The target was a PF14367 domain protein from Shuttleworthia.

Target sequence: MDKQEIFLIDSNALITPFRFYYAFDLVPPYWKELKKHLDSGEVVILDAVKDEIEKGQDDLSKWLSSVSHLAIVPKITEQTVKEYQNVMQFVASSGYYTERALTTWAPENIADPWLIASAKANGYTLVTQEVRSRGLSKKTPNRSAKIPDVAEYLGVKAIDIFEMMRRLGIIIR

Starting binder sequence: MVEEFKKKLEELKNRIDSGDPEEMIIEIIELMPQLIIANPKSGEEIKKLFEQFISLIEYLIRRR

In silico complex, binder last:
């Protein structure tokens, strides 16, 4: 069975390197390498994430406009909506989260639950710079759901950009 | 509580062929967390409602 790992990139996995690691004027090769993998289909971006990045109207949004439209994947598919329901039900019913965590994720345009749902539905590896909680407990439910924590419970692999770079062979020269 | 969502489901069904598919998909998606919040313990009746909302989304995806 031929299984190629495909990476789904969260907004902060684009914004954080843009702001803090690989400014376009200092490390342009990073963005050339990343675009290559987006154009090849090894990395994909959720349409909700693309919409969020475009609001910034900065060099990152300009760079994103140069990426193949084929790298942009839709959140609204039959299977992703089914997995979205599973994500939201987990946040509501697991006992790890308060109602506030659910209501924060509830608006349709909040990408976080859709990223987990899309990764589950399509077998993507989720790439995020979001930091895990310091221990989830049903005794002290969290007011915020974090992508890496929820992804783990739903069987979605979540890694950071540095692990993605290692797996893709992205070398900054 | 459940009956409110059953009524919303019927209203959606009545306009499923005349309404704008993209707007209706968003309406249904935003109802799903509201149903969860109102009925946090998932029962059989709630599961059936979700299945029907998802079926409407499947239909609308094919129509758009």
């Amino acid at each position: 069975m031929d299984k190629q790992e495909i990476f789904l990139i969260d907004s902060n996995a684009l914004i954080t390197p843009f702001r803090f690691y690989y400014a376009f004027d200092l490390v342009p090769p990073y963005w050339k390498e990343l675009k290559k993998h987006l154009d090849s289909g090894e990395v994909v971006i959720l349409d909700a994430v693309k919409d969020e990045i475009e609001k910034g109207q900065d060099d990152l949004s300009k760079w994103l406009s140069s990426v193949s439209h084929l790298a942009i994947v839709p959140k609204i598919t039959e299977q992703t909506v089914k997995e979205y329901q599973n994500v939201m039900q987990f946040v509501a019913s697991s006992g790890y989260y308060t109602e506030r965590a659910l209501t924060t994720w509830a608006p349709e345009n909040i990408a976080d639950p859709w990223l987990i749902a899309s990764a589950k539905a399509n077998g993507y590896t989720l790439v995020t710079q979001e930091v895990r909680s310091r221990g989830l407990s049903k005794k002290t439910p969290n007011r915020s759901a974090k992508i890496p924590d929820v992804a783990e419970y739903l069987g979605v692999k979540a890694i950071d950009i540095f692990e993605m770079m290692r797996r893709l062979g992205i070398i900054i020269r | 509580m459940v009956e409110e969502f059953k009524k919303k489901l019927e209203e959606l069904k009545n306009r499923i062929d005349s309404g704008d598919p993209e707007e209706m998909i968003i309406e249904i998606i935003e109802l799903m967390p509201q149903l969860i919040i109102a009925n946090p313990k998932s029962g059989e009746e709630i599961k059936k409602l979700f299945e029907q909302f998802i079926s409407l989304i499947e239909y609308l995806i094919r129509r758009r």

All structures and binding outcomes described here were computed, not measured.

The first mutant was E10→Q + M32→Q. Binder E10, in helix 1, made no lasting contact with the target, while M32, in helix 2, lay against target V81 and Q85. The mutant was predicted to bind less well than the starting design, which remained the running best. Q32 only grazed target Y84 and Q85, and Q10 stayed out of contact. Looser packing at position 32 may have mattered in this background.

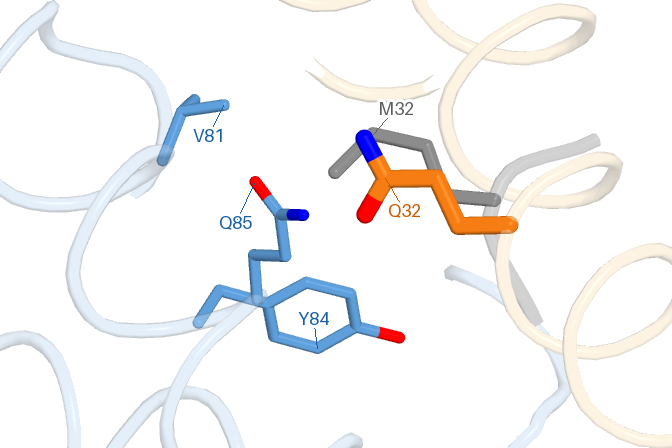
M32→Q beside target V81, Y84 and Q85, with the old side chain gray, the new one orange and target residues blue. These views use one predicted model apiece and draw its polar contacts as dashes; only those that persist from model to model count as bonds in the text.

In I25→V + I26→V + E58→K, the two helix 2 isoleucines had touched target I76 and E108, respectively. Binder E58, in helix 3, had formed a salt bridge with target K82 but also sat against the like-charged E78. The combination appeared beneficial to predicted binding and became the running best. The valines kept the same partners, and K58 paired with target E78. Turning repulsion into attraction was a plausible explanation, although the charge reversal was not tested alone.

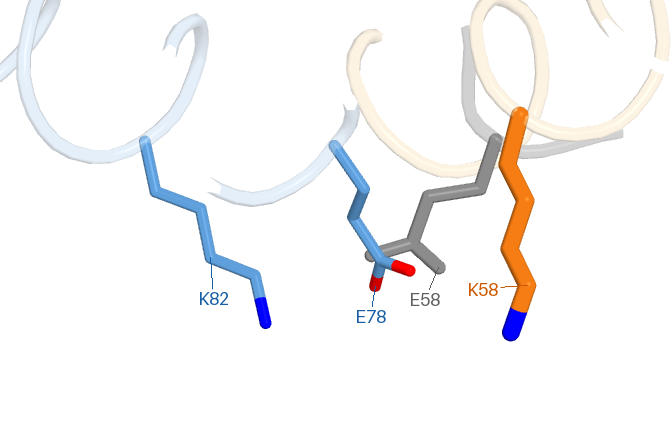
E58→K with target E78 and K82.

P33→N + K47→Q replaced a helix 2 proline that rested on target M88 and A106, and a helix 3 lysine with no stable partner. Modelled target engagement improved, and both substitutions were carried forward. Binder N33 hydrogen-bonded to target Y84 and the backbone of A106, whereas Q47 merely brushed Q85. An asparagine amide can donate and accept hydrogen bonds, which a proline ring cannot, so it may have suited these polar groups better.

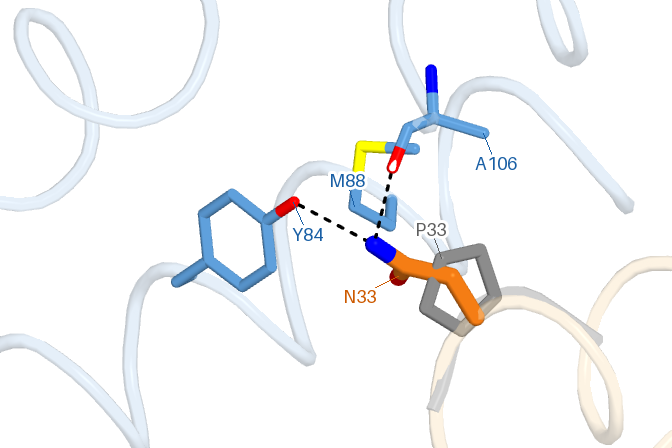
P33→N with target Y84, M88 and A106.

Next came P40→V + F50→Y. Binder P40, in the loop after helix 2, touched target A92 and hydrogen-bonded through its backbone to Q89; F50, in helix 3, lay against target Q85. The mutant was expected to bind far less tightly than the running best and was discarded. V40 lost its hold, Y50 made only glancing contact, and the salt bridge from binder K58 disappeared. Proline may have been shaping the loop, or the tyrosine hydroxyl may have fitted poorly.

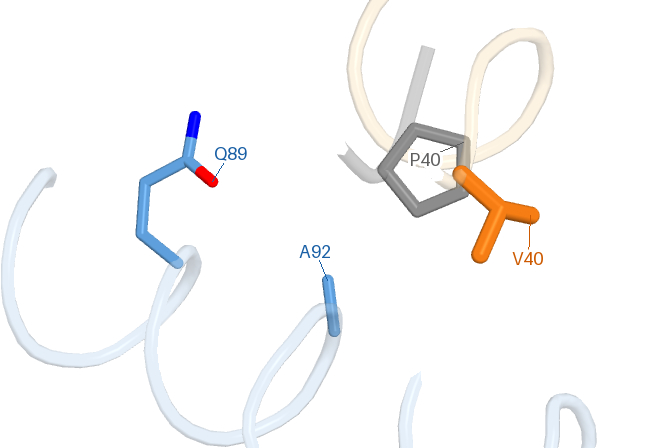
P40→V with target Q89 and A92.

Q52→K + K58→S altered helix 3, where Q52 had no regular partner and K58 formed the salt bridge to target E78. According to the prediction, the mutant bound about as well as the running best, which was retained. K52 remained out of contact, and S58 hydrogen-bonded to target E78. A neutral donor apparently sufficed, suggesting that removing the original acid had mattered more than adding a positive charge.

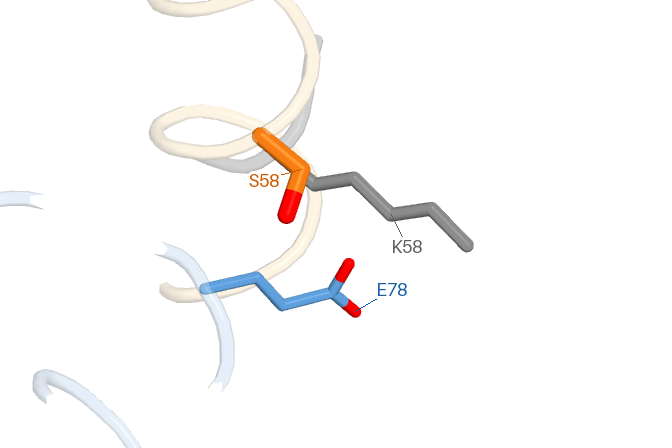
K58→S with target E78.

I29→A + I36→F changed two hydrophobic residues of helix 2. Binder I29 nestled among target V81, Y84, E108 and W114, and I36 rested on target M88. Predicted binding worsened sharply, and the mutant was dropped. It could not be placed reliably on the target, so no new contacts could be read. Alanine might have left a cavity, or phenylalanine might have crowded its neighbors.

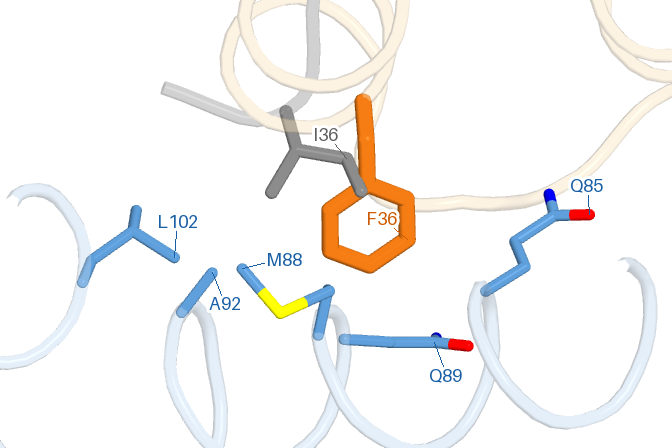
I36→F with target Q85, M88, Q89, A92 and L102.

V25→I + M32→Q restored the original isoleucine where binder V25 touched target I76, and again replaced M32, which now lay against only Q85. The mutant was predicted to be better able to bind and became the running best. I25 kept the contact with target I76, Q32 hydrogen-bonded to Q85, and binder I36 and I37 gained contacts with target Q89 and T103, respectively. The same glutamine had made no such bond in the first mutant. Its value therefore seemed to depend on its surroundings, perhaps including N33 next door.

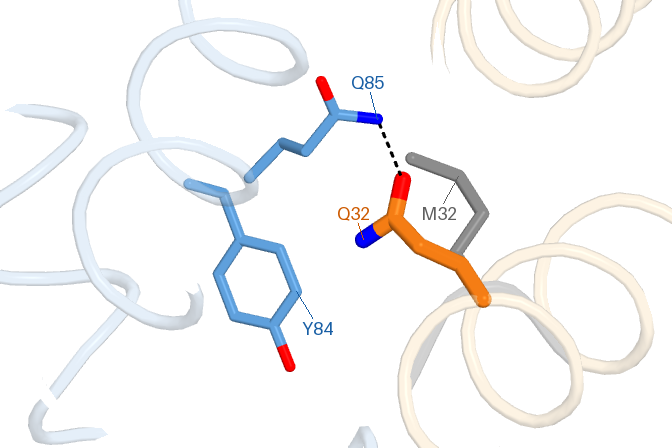
M32→Q with target Y84 and Q85.

E30→M + K58→M + R64→L removed three charged side chains. Binder E30, in helix 2, and the terminal R64 hydrogen-bonded to the backbones of target E108 and I76, respectively, while K58 touched target E78 and V81. The combination appeared detrimental to modelled binding and was set aside. M30 lay against target P107 and E108, M58 against E78 and K82, and L64 made no lasting contact. Both backbone hydrogen bonds were gone, and nonpolar contact probably could not make up for them.

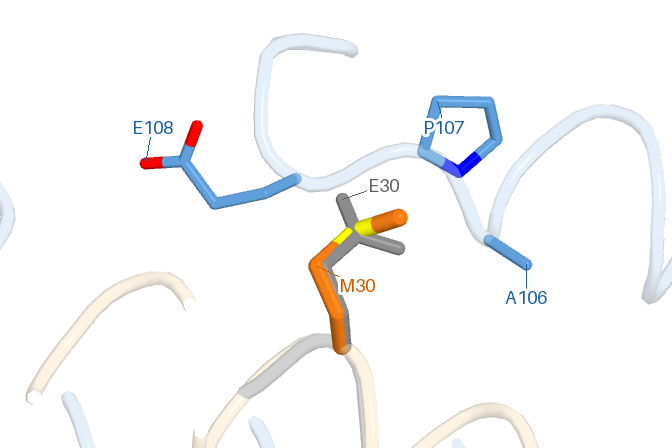
E30→M with target A106, P107 and E108.

Before I29→Q + I57→V, binder I29 touched target I76, Y84, E108 and W114, and I57, in helix 3, touched target V81. Computed engagement fell far below that of the running best, which stood. V57 still reached target V81, but Q29 retained only W114, and binder Q32 lost its hydrogen bond to Q85. A polar amide was probably a poor match for the largely hydrophobic site around position 29, although the shorter valine may have contributed.

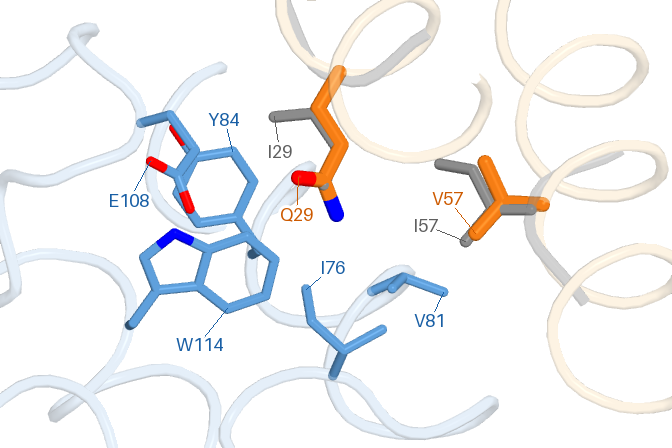
I29→Q + I57→V with target I76, V81, Y84, E108 and W114.

K41→Q + F50→L + I54→L involved a loop lysine with no stable partner and two helix 3 residues. Binder F50 lay against target Q85 and Q89, with a backbone hydrogen bond to Q85, and I54 touched target V81, K82 and Q85. The mutant was expected to bind about as well as the running best and was not adopted. Q41 hydrogen-bonded to the backbone of target S93, L50 preserved the phenylalanine's contacts, and L54 kept V81 and K82. These helix positions seemed to tolerate other bulky hydrophobic residues.

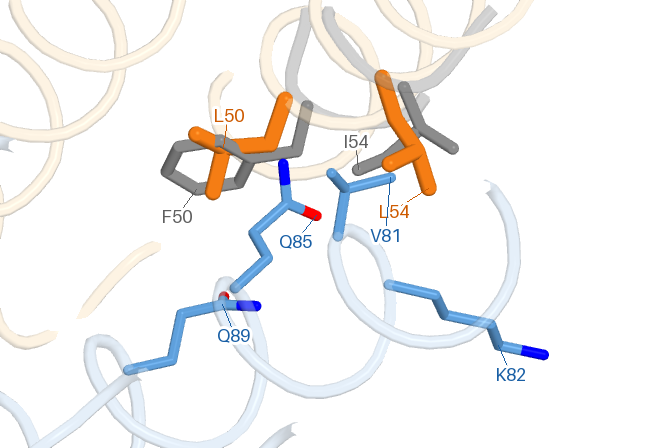
I54→L + F50→L with target V81, K82, Q85 and Q89.

I29→K + E30→S + I61→V altered the isoleucine beside target Y84 and W114, the glutamate bonded to the backbone of target E108, and a helix 3 isoleucine resting on target I76, T77 and E78. According to the prediction, the mutant bound far worse, and it was rejected. No dependable arrangement of the complex emerged. Burying a charge at position 29 would probably be costly, in keeping with the alanine and glutamine mutants, though each carried other substitutions.

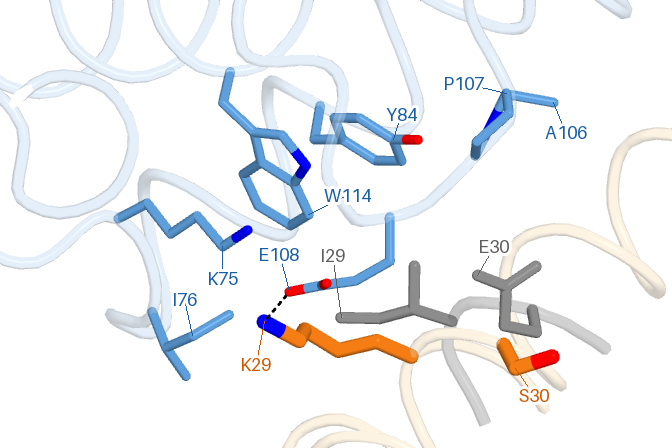
I29→K + E30→S with target K75, I76, Y84, A106, P107, E108 and W114.

Q32→I + N33→F put hydrophobic residues where binder Q32 had hydrogen-bonded to target Q85, and N33 to target Y84 and the backbone of A106. Predicted binding worsened, so the running best was kept. I32 scarcely reached target V81, while F33 settled against M88, L102 and A106. The ring found nonpolar partners, but these apparently did not repay the hydrogen bonds lost at the two positions.

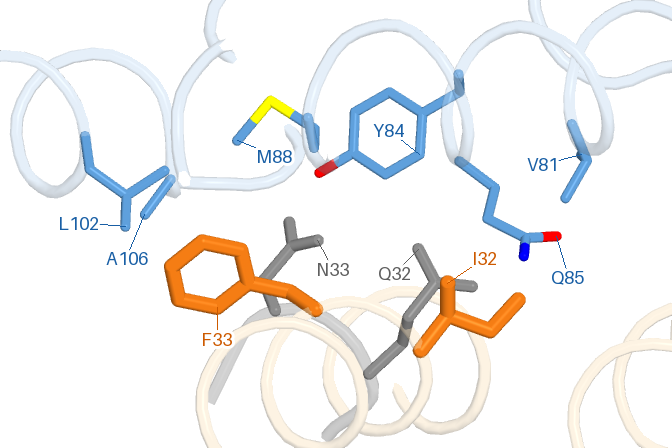
N33→F + Q32→I with target V81, Y84, Q85, M88, L102 and A106.

In V26→G + I61→L, the binder's valine had touched target E108, and its isoleucine had lain across target I76, T77 and E78. The mutant was predicted to be less able to bind and was not kept. G26 made no lasting contact, L61 lost target E78, and binder R64 lost its hydrogen bond to the I76 backbone. Glycine may have loosened helix 2, or leucine's different branching may have shifted the end of helix 3.

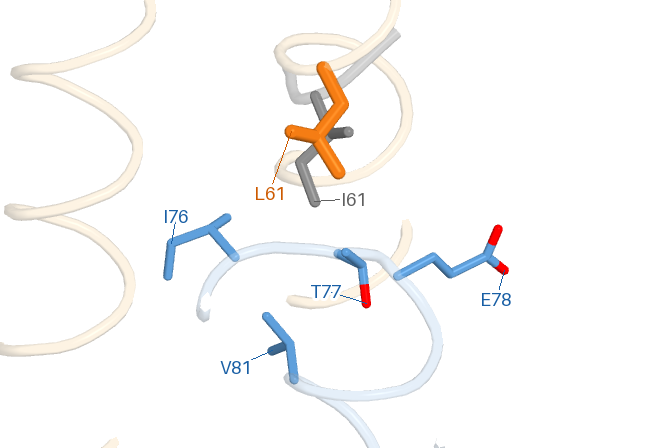
I61→L with target I76, T77, E78 and V81.

I57→M + R62→K replaced helix 3 residues that touched target V81 and formed a salt bridge with target E78, respectively. The pair appeared inconsequential for modelled binding, and the running best was unchanged. M57 still lay against V81, and K62 touched E78 without the salt bridge. That particular bridge thus seemed dispensable when a positive side chain remained nearby.

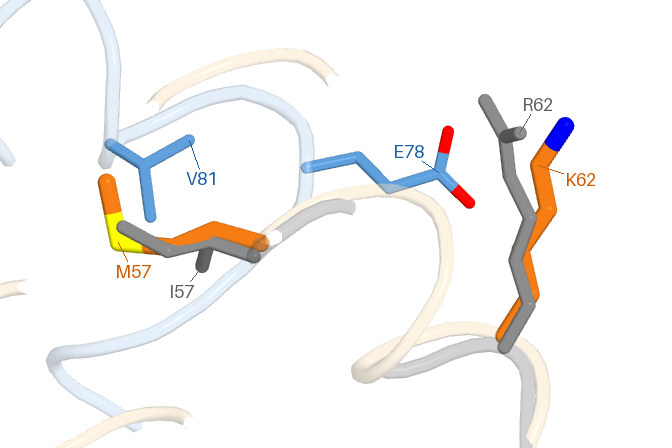
R62→K + I57→M with target E78 and V81.

E30→S + R62→M removed the binder glutamate bonded to the backbone of target E108 and the arginine paired with target E78. Predicted engagement was reduced, and neither substitution was carried forward. S30 only skimmed E108, and M62 had no stable partner. Serine was probably too short to maintain the hydrogen bond, and methionine offered no charge to complement the acid; either could have accounted for the decline.

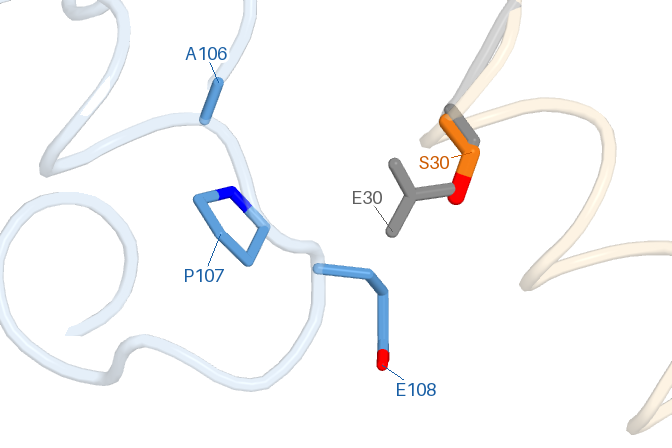
E30→S with target A106, P107 and E108.

F50→N + R62→W changed the binder phenylalanine lying against target Q85 and Q89 and, again, the arginine paired with target E78. The mutant was expected to bind less tightly than the running best and was discarded. N50 made only faint contact with the two glutamines, and W62 held no lasting contact. Comparison with the earlier leucine and lysine mutants suggested a preference for nonpolar bulk at position 50, positive charge at 62, or both.

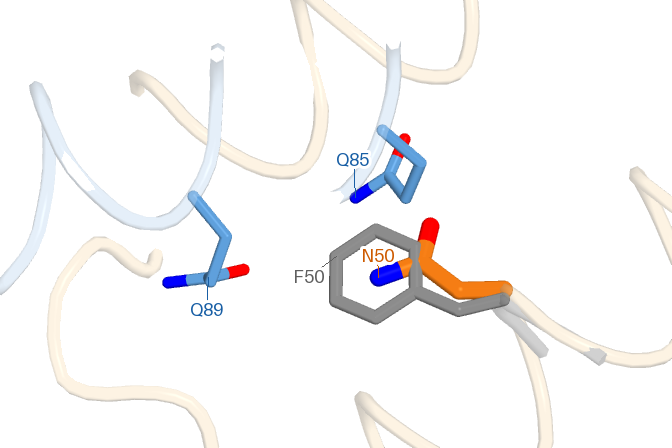
F50→N with target Q85 and Q89.

The best design overall was the one reached with V25→I + M32→Q. It differed from the start by I26→V + M32→Q + P33→N + K47→Q + E58→K and was predicted to bind far better, with a confidently modelled interface.

Final binder sequence: MVEEFKKKLEELKNRIDSGDPEEMIVEIIELQNQLIIANPKSGEEIQKLFEQFISLIKYLIRRR

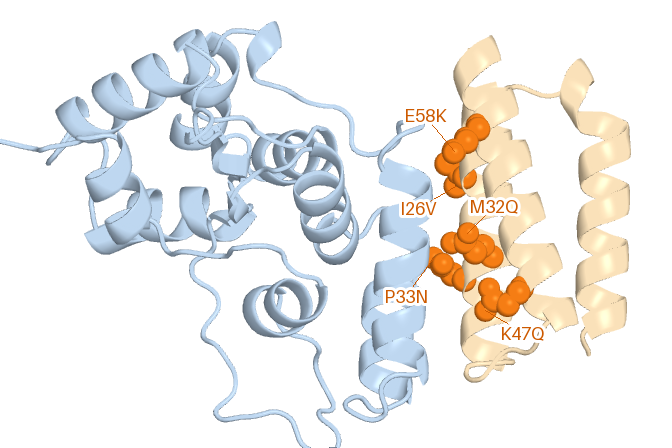
The whole final complex, with the target pale blue, the binder pale orange and side chains that differ from the start as orange spheres.

The predictions favored a binder whose second and third helices combined hydrophobic packing with well-placed polar groups, although every preference was inferred from substitutions made together. In helix 2, they favored isoleucine at position 29, against target I76, Y84, E108 and W114; every mutant replacing it fared far worse. Around it, the favored residues were branched hydrophobics at 25, 26, 36 and 37, glutamate at 30 for the backbone of target E108, and amides at 32 and 33 for target Q85, Y84 and the A106 backbone. The glutamine at 32 depended on context.

Beyond that helix, the predictions favored proline at 40 and nonpolar side chains at 50, 54, 57 and 61, along the target surface from I76 to Q89. Leucine was tolerated at 50 and 54 and methionine at 57, while 61 was best left as isoleucine. Target E78 was best met by lysine or serine at binder position 58 and a positive residue at 62, with binder R64 reaching the backbone of target I76. The changes to avoid were an acid facing E78, a small, polar or charged residue at 29, glycine at 26, and hydrophobic replacements for side chains that hydrogen-bonded to the target.